The target is an HMA domain-containing protein, and the sequence used here may be just one domain of it. Its binding site is a mostly helical surface, where leucines lie among polar side chains, bordered by a short stretch of loop.

Target sequence: MKTILVFKTSVWGESQVRQLRPLLNQLVNKDGCWNFDLEDCDNILRVETQAVQAPSIASLLHSNGFHCEELH

The binder is a nanobody (VHH) with this starting sequence: EVQLLESGGGEVQPGGSLRLSCAASGFTFSKNAMSWYRQAPGKQREWVSTILNDGTTYYAESVKGRFTISRDNAKNTLYLQMSSLRAEDTAVYYCATLVIYEDGEGIDAKIYWGQGTLVTVKP

Folding the sequences together gives this model.
């Protein structure tokens, strides 16, 4: 069963998305998809996945210098 | 056990060049994206460049045109050719890779880091 994980982030621009894209693709694209909504004031990352764990997404962003907080 | 070992750092004058290497083991190197990051004294670690398993490359704007990332899958080695070095390039450079773990319950990931190699660009 696929779920949608939603994160508030500090990712604000296309250059930062480009930095993350290869890593997010590697983690997510086999199982699902992802997108940023940077028009949202919280700079939202959405991940649709069957099996990827929310802490793995958060850890990925934190390692790249970005804030990442799962929204429920 | 994933191991990443950087080498090739040193002192260089502005405008100079260095080539960094990262020897990798404990995972399937040819199937993983490989990245370089750096951390200058008193600053947060920042991303420098990524090369995909298919050879596609990505660069931070601050290094684009001056740095070239490459890989040799036969030697399990990642490289960073640095040229036109500036004082702001002084940092410890880290090799990194994302390793994905799958089991019947889910997919987890962990970023592995090398110990780093120091690059100093003297004034």

Residues are numbered sequentially along each chain, not by an antibody scheme. All structures and binding effects described here are computed, not measured. Each mutant is made from and compared with the baseline, the best design so far.

What does p.Tyr58Phe + p.Ile111Met do to the starting design? The mutant is far more likely to bind, by the model, and becomes the baseline. In CDR3, Met111 keeps isoleucine's contacts with target Leu60 and Ser63 and also reaches Leu23, plausibly because its longer, flexible chain fits between the leucines. Binder Leu98 gains contact with target Leu60. In CDR2, Phe58 rests on target Pro22 as tyrosine does, while framework Glu61 loses its salt bridge to target Arg18. Fuller hydrophobic packing may explain the gain, but neither substitution is tested alone.

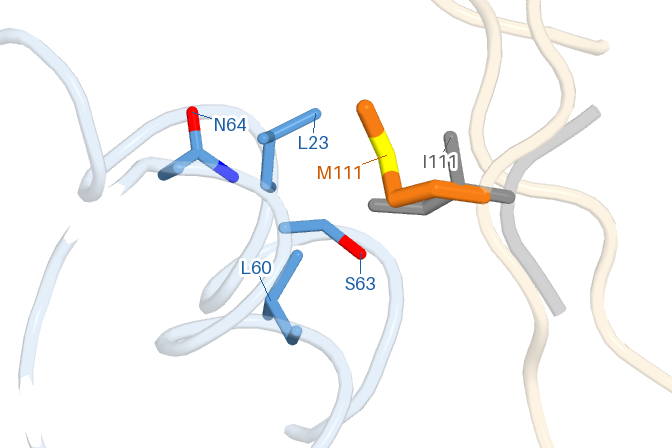
Binder p.Ile111Met beside target Leu23, Leu60, Ser63 and Asn64, with the old side chain gray, the new one orange and target residues blue. Each close-up shows one of several predicted models, with close polar atoms joined by dashes; some don't hold up in repeat predictions, and the text doesn't count them.

How does p.Asn32Phe + p.Ala109Val fare? It is inferior by the score, so the baseline stays. CDR1 position 32 only grazes target Gln26 with either side chain. In CDR3, Ala109 sits against target Leu27 and hydrogen-bonds through its backbone to target Ser56. Valine touches both but loses that bond, and the serine pairs with binder Ile107 instead. Ile107 gives up its backbone bond to target Gln53, suggesting that the added bulk displaces the loop.

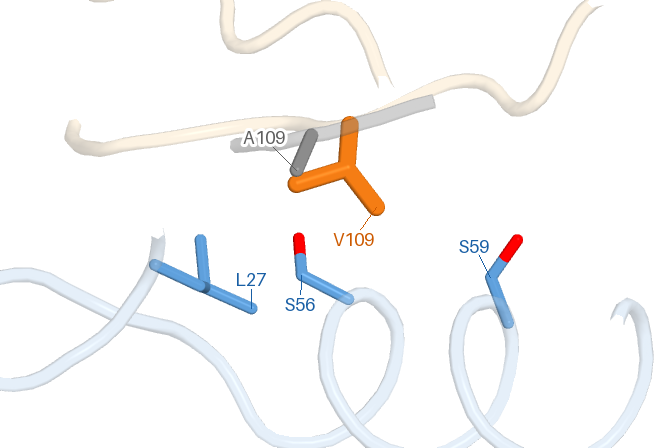
Binder p.Ala109Val with target Leu27, Ser56 and Ser59.

What follows from p.Leu98Ala + p.Glu105Thr? These CDR3 substitutions are expected to hurt greatly and are dropped. The model cannot place the mutant reliably. In the baseline, binder Leu98 lies against target Leu23 and Leu60, whereas binder Glu105 merely brushes target Gln53. Alanine is probably too short to fill the space between those leucines.

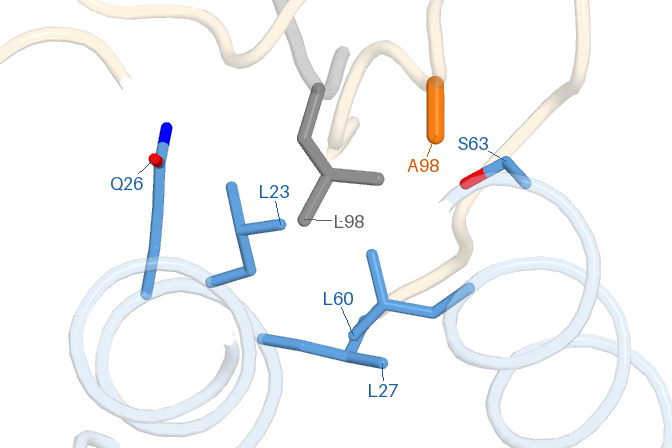
Binder p.Leu98Ala among target Leu23, Gln26, Leu27, Leu60 and Ser63.

And p.Ala33Gly + p.Leu98Val? By the model, binding is much less likely, and no dependable arrangement of the complex emerges. In the baseline, both Ala33 of CDR1 and Leu98 of CDR3 form backbone hydrogen bonds to target Gln26. Glycine may loosen CDR1, while the shorter valine may fail to reach the target's leucines.

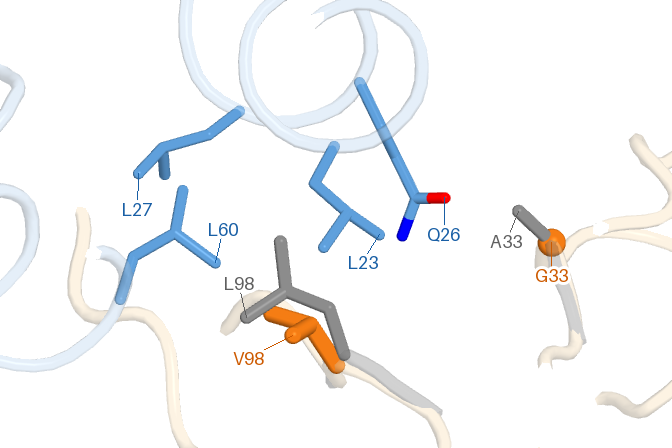
Binder p.Ala33Gly + p.Leu98Val laid onto the baseline pose, with target Leu23, Gln26, Leu27 and Leu60.

What is the effect of p.Asn32Thr + p.Met111Glu? It is predicted to destabilize the complex severely, leaving no trustworthy pose. Binder Asn32 is peripheral in the baseline, but Met111 lies against target Leu23, Leu60 and Ser63. Glutamate would bring a charge to this largely nonpolar patch, and the cost of stripping away its water is a reasonable explanation.

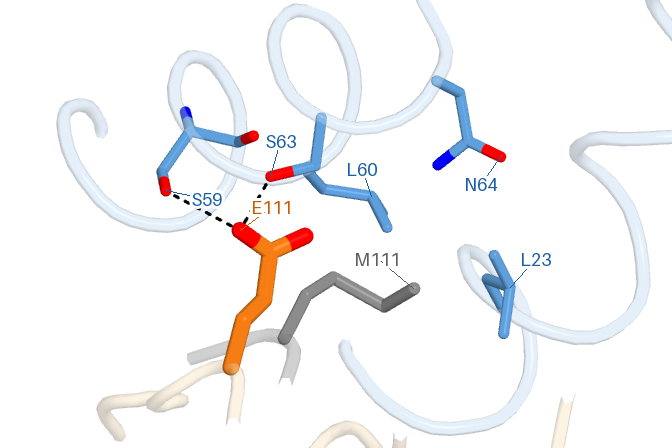
Binder p.Met111Glu near target Leu23, Ser59, Leu60, Ser63 and Asn64.

Where does p.Phe58Leu + p.Gly106Ser stand? It is superior by the score, and both substitutions enter the baseline. Binder Leu58 retains the contact with target Pro22 and adds Arg18. In CDR3, Gly106 only skims target Ala51 and Gln53, whereas serine settles against Gln53, and neighboring binder Ile107 gains target Asp31. Leucine may fit the helical surface better, serine may steady the loop, or both.

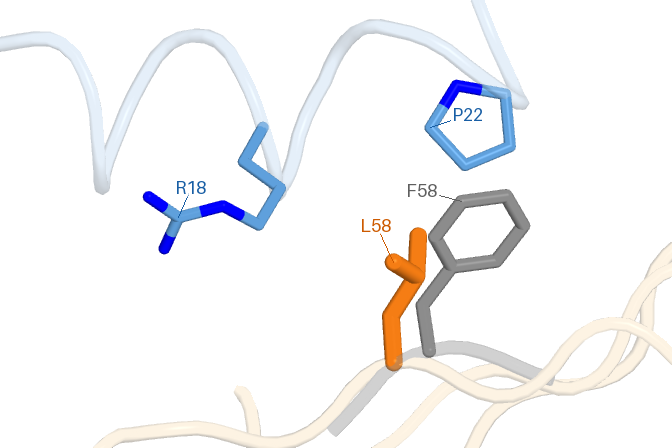
Binder p.Phe58Leu beside target Arg18 and Pro22.

What happens with p.Ile100Thr + p.Ile107Thr? The pair is expected to hurt and is not kept. In CDR3, Ile100 covers target Gln26 and Leu27, but threonine meets only Leu27. Binder Thr107 preserves isoleucine's contacts with target Ala51 and Val52, yet loses Asp31 and the backbone bond to Gln53. Binder Ala33 also loses its bond to target Gln26. Threonine is branched like isoleucine but smaller and polar, so it probably offers too little nonpolar surface.

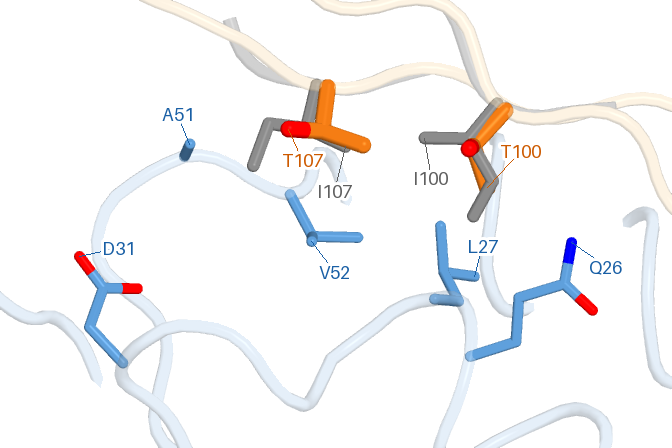
Binder p.Ile100Thr + p.Ile107Thr with target Gln26, Leu27, Asp31, Ala51 and Val52.

How does p.Ile100Asn + p.Ala109Ile compare? It is far inferior by the score, and its placement on the target is uncertain. Both original binder residues touch target Leu27. Asparagine would put a polar amide beside that leucine, while isoleucine could crowd the spot where the binder's backbone approaches target Ser56.

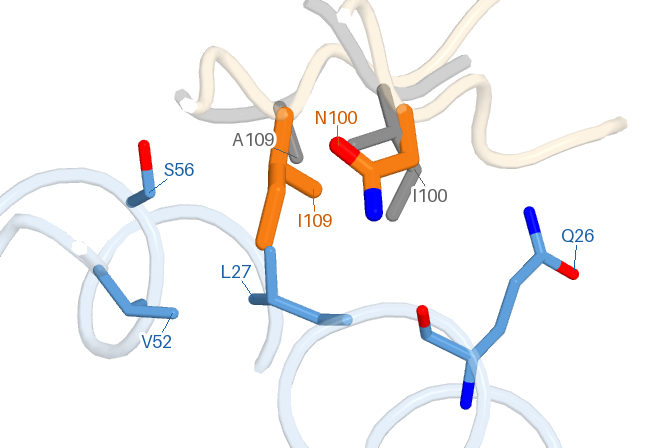
Binder p.Ile100Asn + p.Ala109Ile laid onto the baseline pose, with target Gln26, Leu27, Val52 and Ser56.

What comes of p.Asn32Trp + p.Ile107Tyr? The model rates this mutant much less likely to bind. Binder Trp32, like asparagine, hardly meets target Gln26. Binder Tyr107 keeps target Ala51 and Val52, reaches Lys30 and hydrogen-bonds to Asp31, but lacks isoleucine's backbone bond to Gln53. Binder Leu98 also loses its bond to target Gln26, and binder Leu58 leaves target Arg18. The aromatic bulk may buy new contacts at the expense of the overall fit.

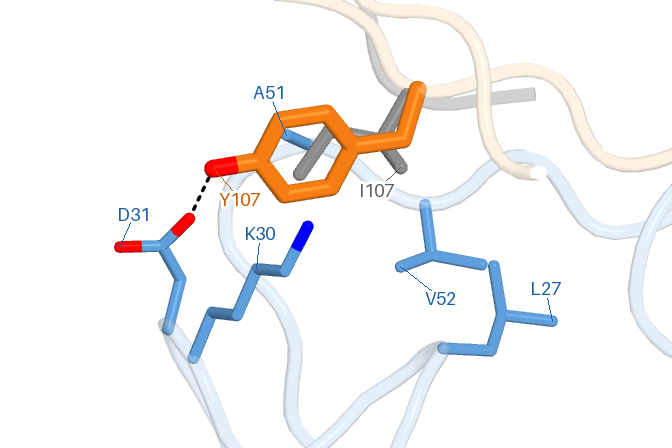
Binder p.Ile107Tyr beside target Leu27, Lys30, Asp31, Ala51 and Val52.

What about p.Leu98Trp + p.Glu105Thr? Strong destabilization of the complex is predicted. Binder position 105 stays marginal, near target Ala51. Binder Trp98 spreads beyond target Leu23 and Leu60 onto Gln26 and Leu27, and hydrogen-bonds to the Leu23 backbone. However, binder Ala33, Thr50 and Leu58 lose their links to target Gln26, Pro22 and Arg18, respectively. The large ring may act as a wedge, holding the rest of the interface apart.

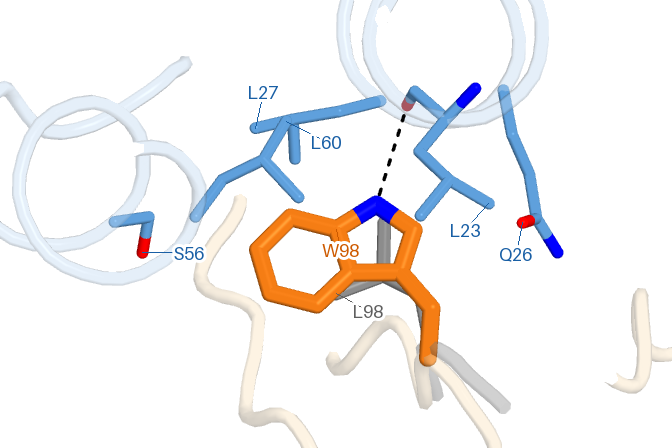
Binder p.Leu98Trp among target Leu23, Gln26, Leu27, Ser56 and Leu60.

How does the design respond to p.Asn32Leu + p.Leu58Phe? The change is expected to hurt badly. The nanobody shifts, and neither position holds a consistent contact, so binder residue 58 no longer rests on target Arg18 and Pro22. Binder Asp108 also loses a hydrogen bond to target Ser56. Because an earlier baseline accommodates Phe58, suspicion falls on Leu32 or the combination, though the faint contact of Asn32 with target Gln26 does not explain why.

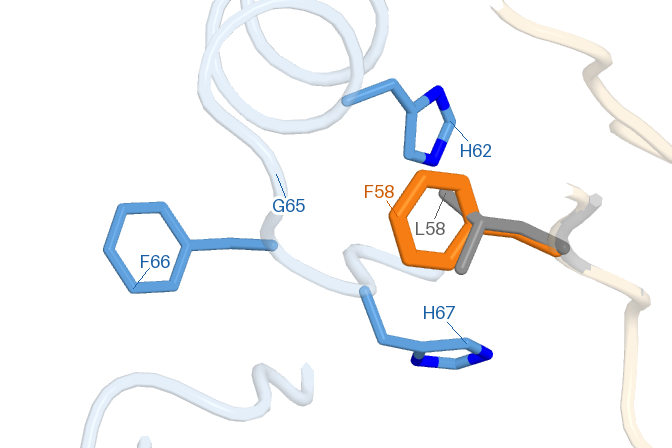
Binder p.Leu58Phe, with the old binder laid onto the new pose, near target His62, Gly65, Phe66 and His67.

What does p.Ser106Leu + p.Ala109Val bring? By the score, it is greatly inferior. Binder Leu106 makes only glancing contact with target Ala51 and Gln53, where serine sits against Gln53. Binder Val109 again touches target Leu27 and Ser56 without the backbone hydrogen bond. Binder Ala33, Thr50 and Ile107 lose contacts too, consistent with a local misfit spreading across the interface.

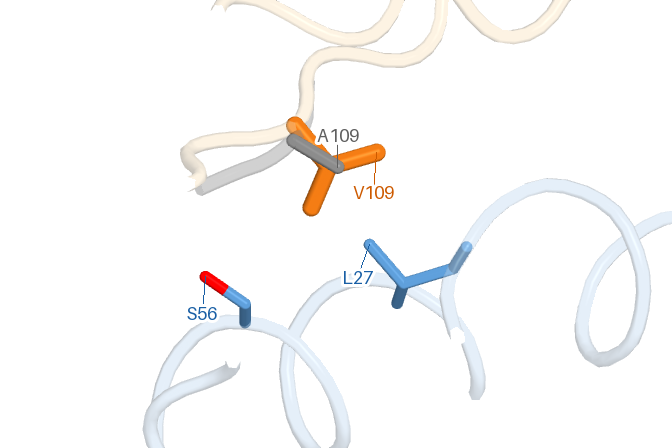
Binder p.Ala109Val next to target Leu27 and Ser56.

And how does p.Ser106Leu + p.Ala109Leu do? It is far less likely to bind, by the model, which finds no convincing pose. There are thus no new contacts to read. Since binder Ala109 lies close against target Leu27 and Ser56, a lack of room for leucine is plausible, as it is for valine and isoleucine.

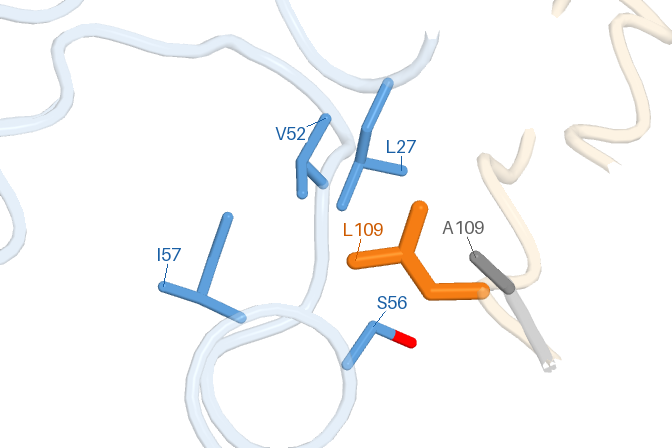
Binder p.Ala109Leu laid onto the baseline pose, with target Leu27, Val52, Ser56 and Ile57.

What results from p.Ser106Leu + p.Met111Phe? The pair is predicted to destabilize the complex, and the baseline holds. Here binder Leu106 maintains serine's contact with target Gln53. Binder Phe111 keeps target Ser63 but trades Leu60 for Leu23, and binder Ile107 parts from target Asp31. A rigid ring may follow this surface less well than methionine does, although Leu106 could also contribute.

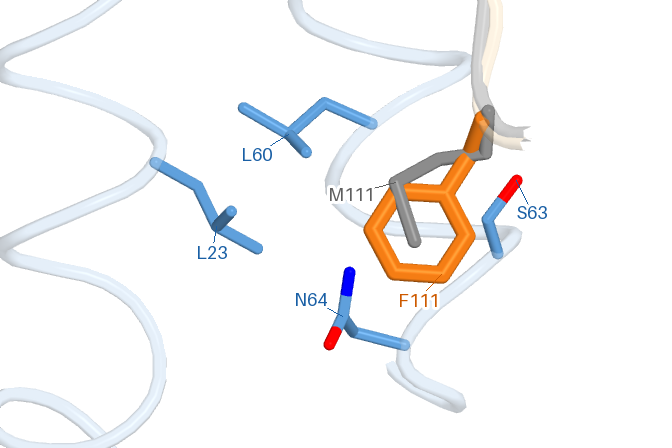
Binder p.Met111Phe with target Leu23, Leu60, Ser63 and Asn64.

How does p.Leu52Thr + p.Leu58Thr fare? These CDR2 substitutions are expected to help, and both join the baseline. Binder Leu52 lies on target Pro22, and binder Leu58 on target Arg18 and Pro22, whereas the threonines only brush the same partners. The contacts do not explain the gain. Small polar side chains may simply suit this edge of the site, where water is probably close at hand.

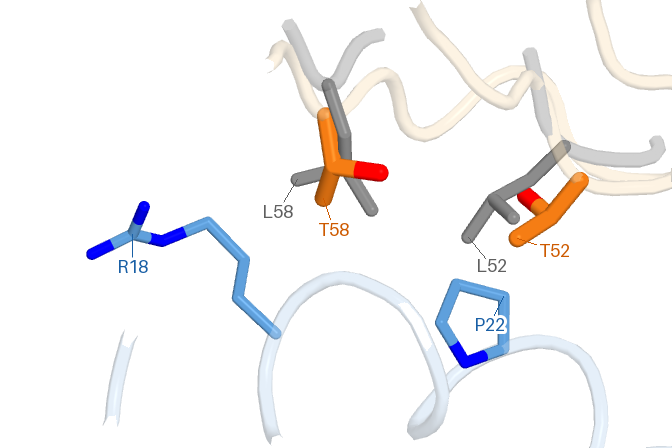
Binder p.Leu52Thr + p.Leu58Thr beside target Arg18 and Pro22.

What is the outcome of p.Asp108Trp + p.Ala109Val? The mutant is far inferior by the score and adopts a different pose. In CDR3, Asp108 lies against target Gln53, whereas tryptophan ends up just grazing target Gln26. Binder Val109 retains target Leu27 but lacks the bond to Ser56. Enlarging adjacent residues probably keeps the loop from seating as before.

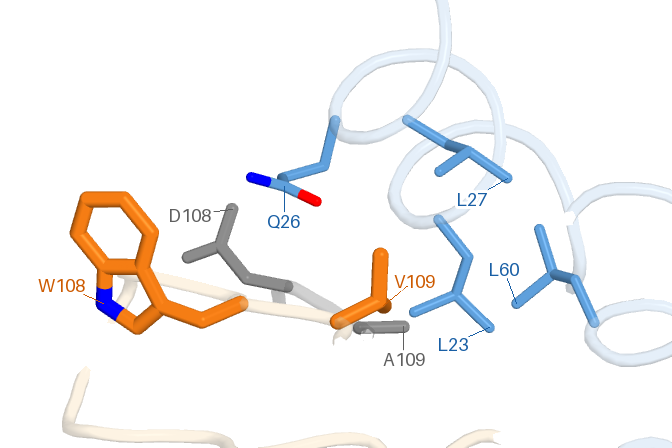
Binder p.Asp108Trp + p.Ala109Val, with the old binder laid onto the new pose, near target Leu23, Gln26, Leu27 and Leu60.

Where does p.Leu98Tyr + p.Ser106Pro lead? It is expected to hurt substantially and is set aside. Binder Tyr98 keeps target Leu60 and the backbone bond to Gln26, but exchanges Leu23 for Leu27. Binder Pro106 presses on target Gln53, which serine only skims in this baseline. Meanwhile, binder Ile107 loses target Val52 and its backbone bond to Gln53, and framework Arg45 loses its bond to target Ser63. Tyrosine's bulk or proline's constrained backbone could each distort CDR3.

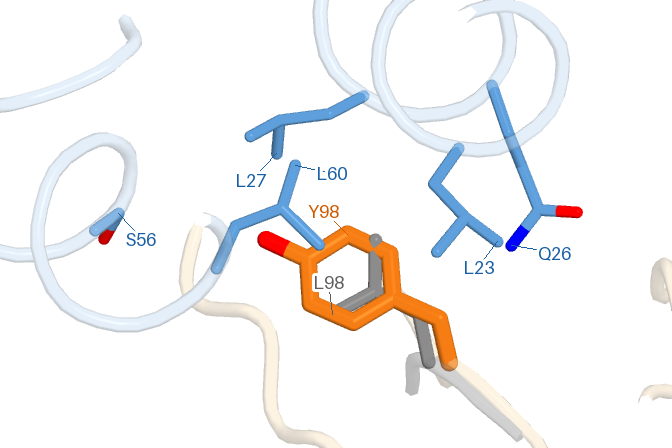
Binder p.Leu98Tyr among target Leu23, Gln26, Leu27, Ser56 and Leu60.

The best design overall carries p.Leu52Thr + p.Tyr58Thr + p.Gly106Ser + p.Ile111Met relative to the start. By the model, it is far more likely to bind than the starting nanobody, and its interface is predicted with confidence.

Final sequence: EVQLLESGGGEVQPGGSLRLSCAASGFTFSKNAMSWYRQAPGKQREWVSTITNDGTTTYAESVKGRFTISRDNAKNTLYLQMSSLRAEDTAVYYCATLVIYEDGESIDAKMYWGQGTLVTVKP

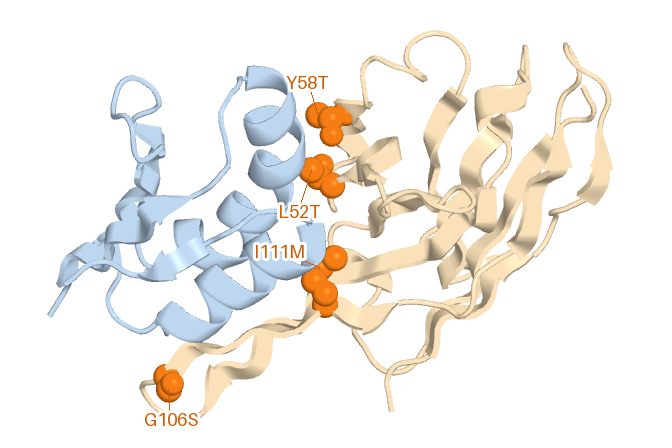
The whole final complex, with the target pale blue, the binder pale orange and side chains that differ from the start as orange spheres.

Against this target, the predictions favor a CDR3 that covers the helical leucines with nonpolar, nonaromatic side chains of the proper size. Binder Leu98 spans target Leu23 and Leu60, binder Ile100 covers target Gln26 and Leu27, and the flexible binder Met111 meets target Leu60 and Ser63. Backbone fit appears important too: binder Ile107 pairs with the target loop at Ala51 and Gln53, and a small alanine at binder position 109 allows the hydrogen bond to target Ser56.

Around this core, the favored design keeps hydrogen bonds from binder Ala33, Tyr37 and Arg45 to target Gln26, Asn64 and Ser63, respectively. Binder Trp47, Thr50 and Trp113 add packing on target Gln19, Pro22 and Ser63. At the rim, it uses small polar residues, with threonine at binder positions 52 and 58 and serine at 106.

Because the substitutions come in pairs, preferences at single positions remain inferences. With that limit, the predictions argue against shrinking binder position 98, enlarging 109, making 100 or 107 polar, charging 111, or placing aromatic rings at 98, 107, 108 or 111. They also give no support for replacing binder Asn32 or putting leucine or proline at 106. Above all, they favor preserving the close fit of CDR3 over adding contacts with larger side chains.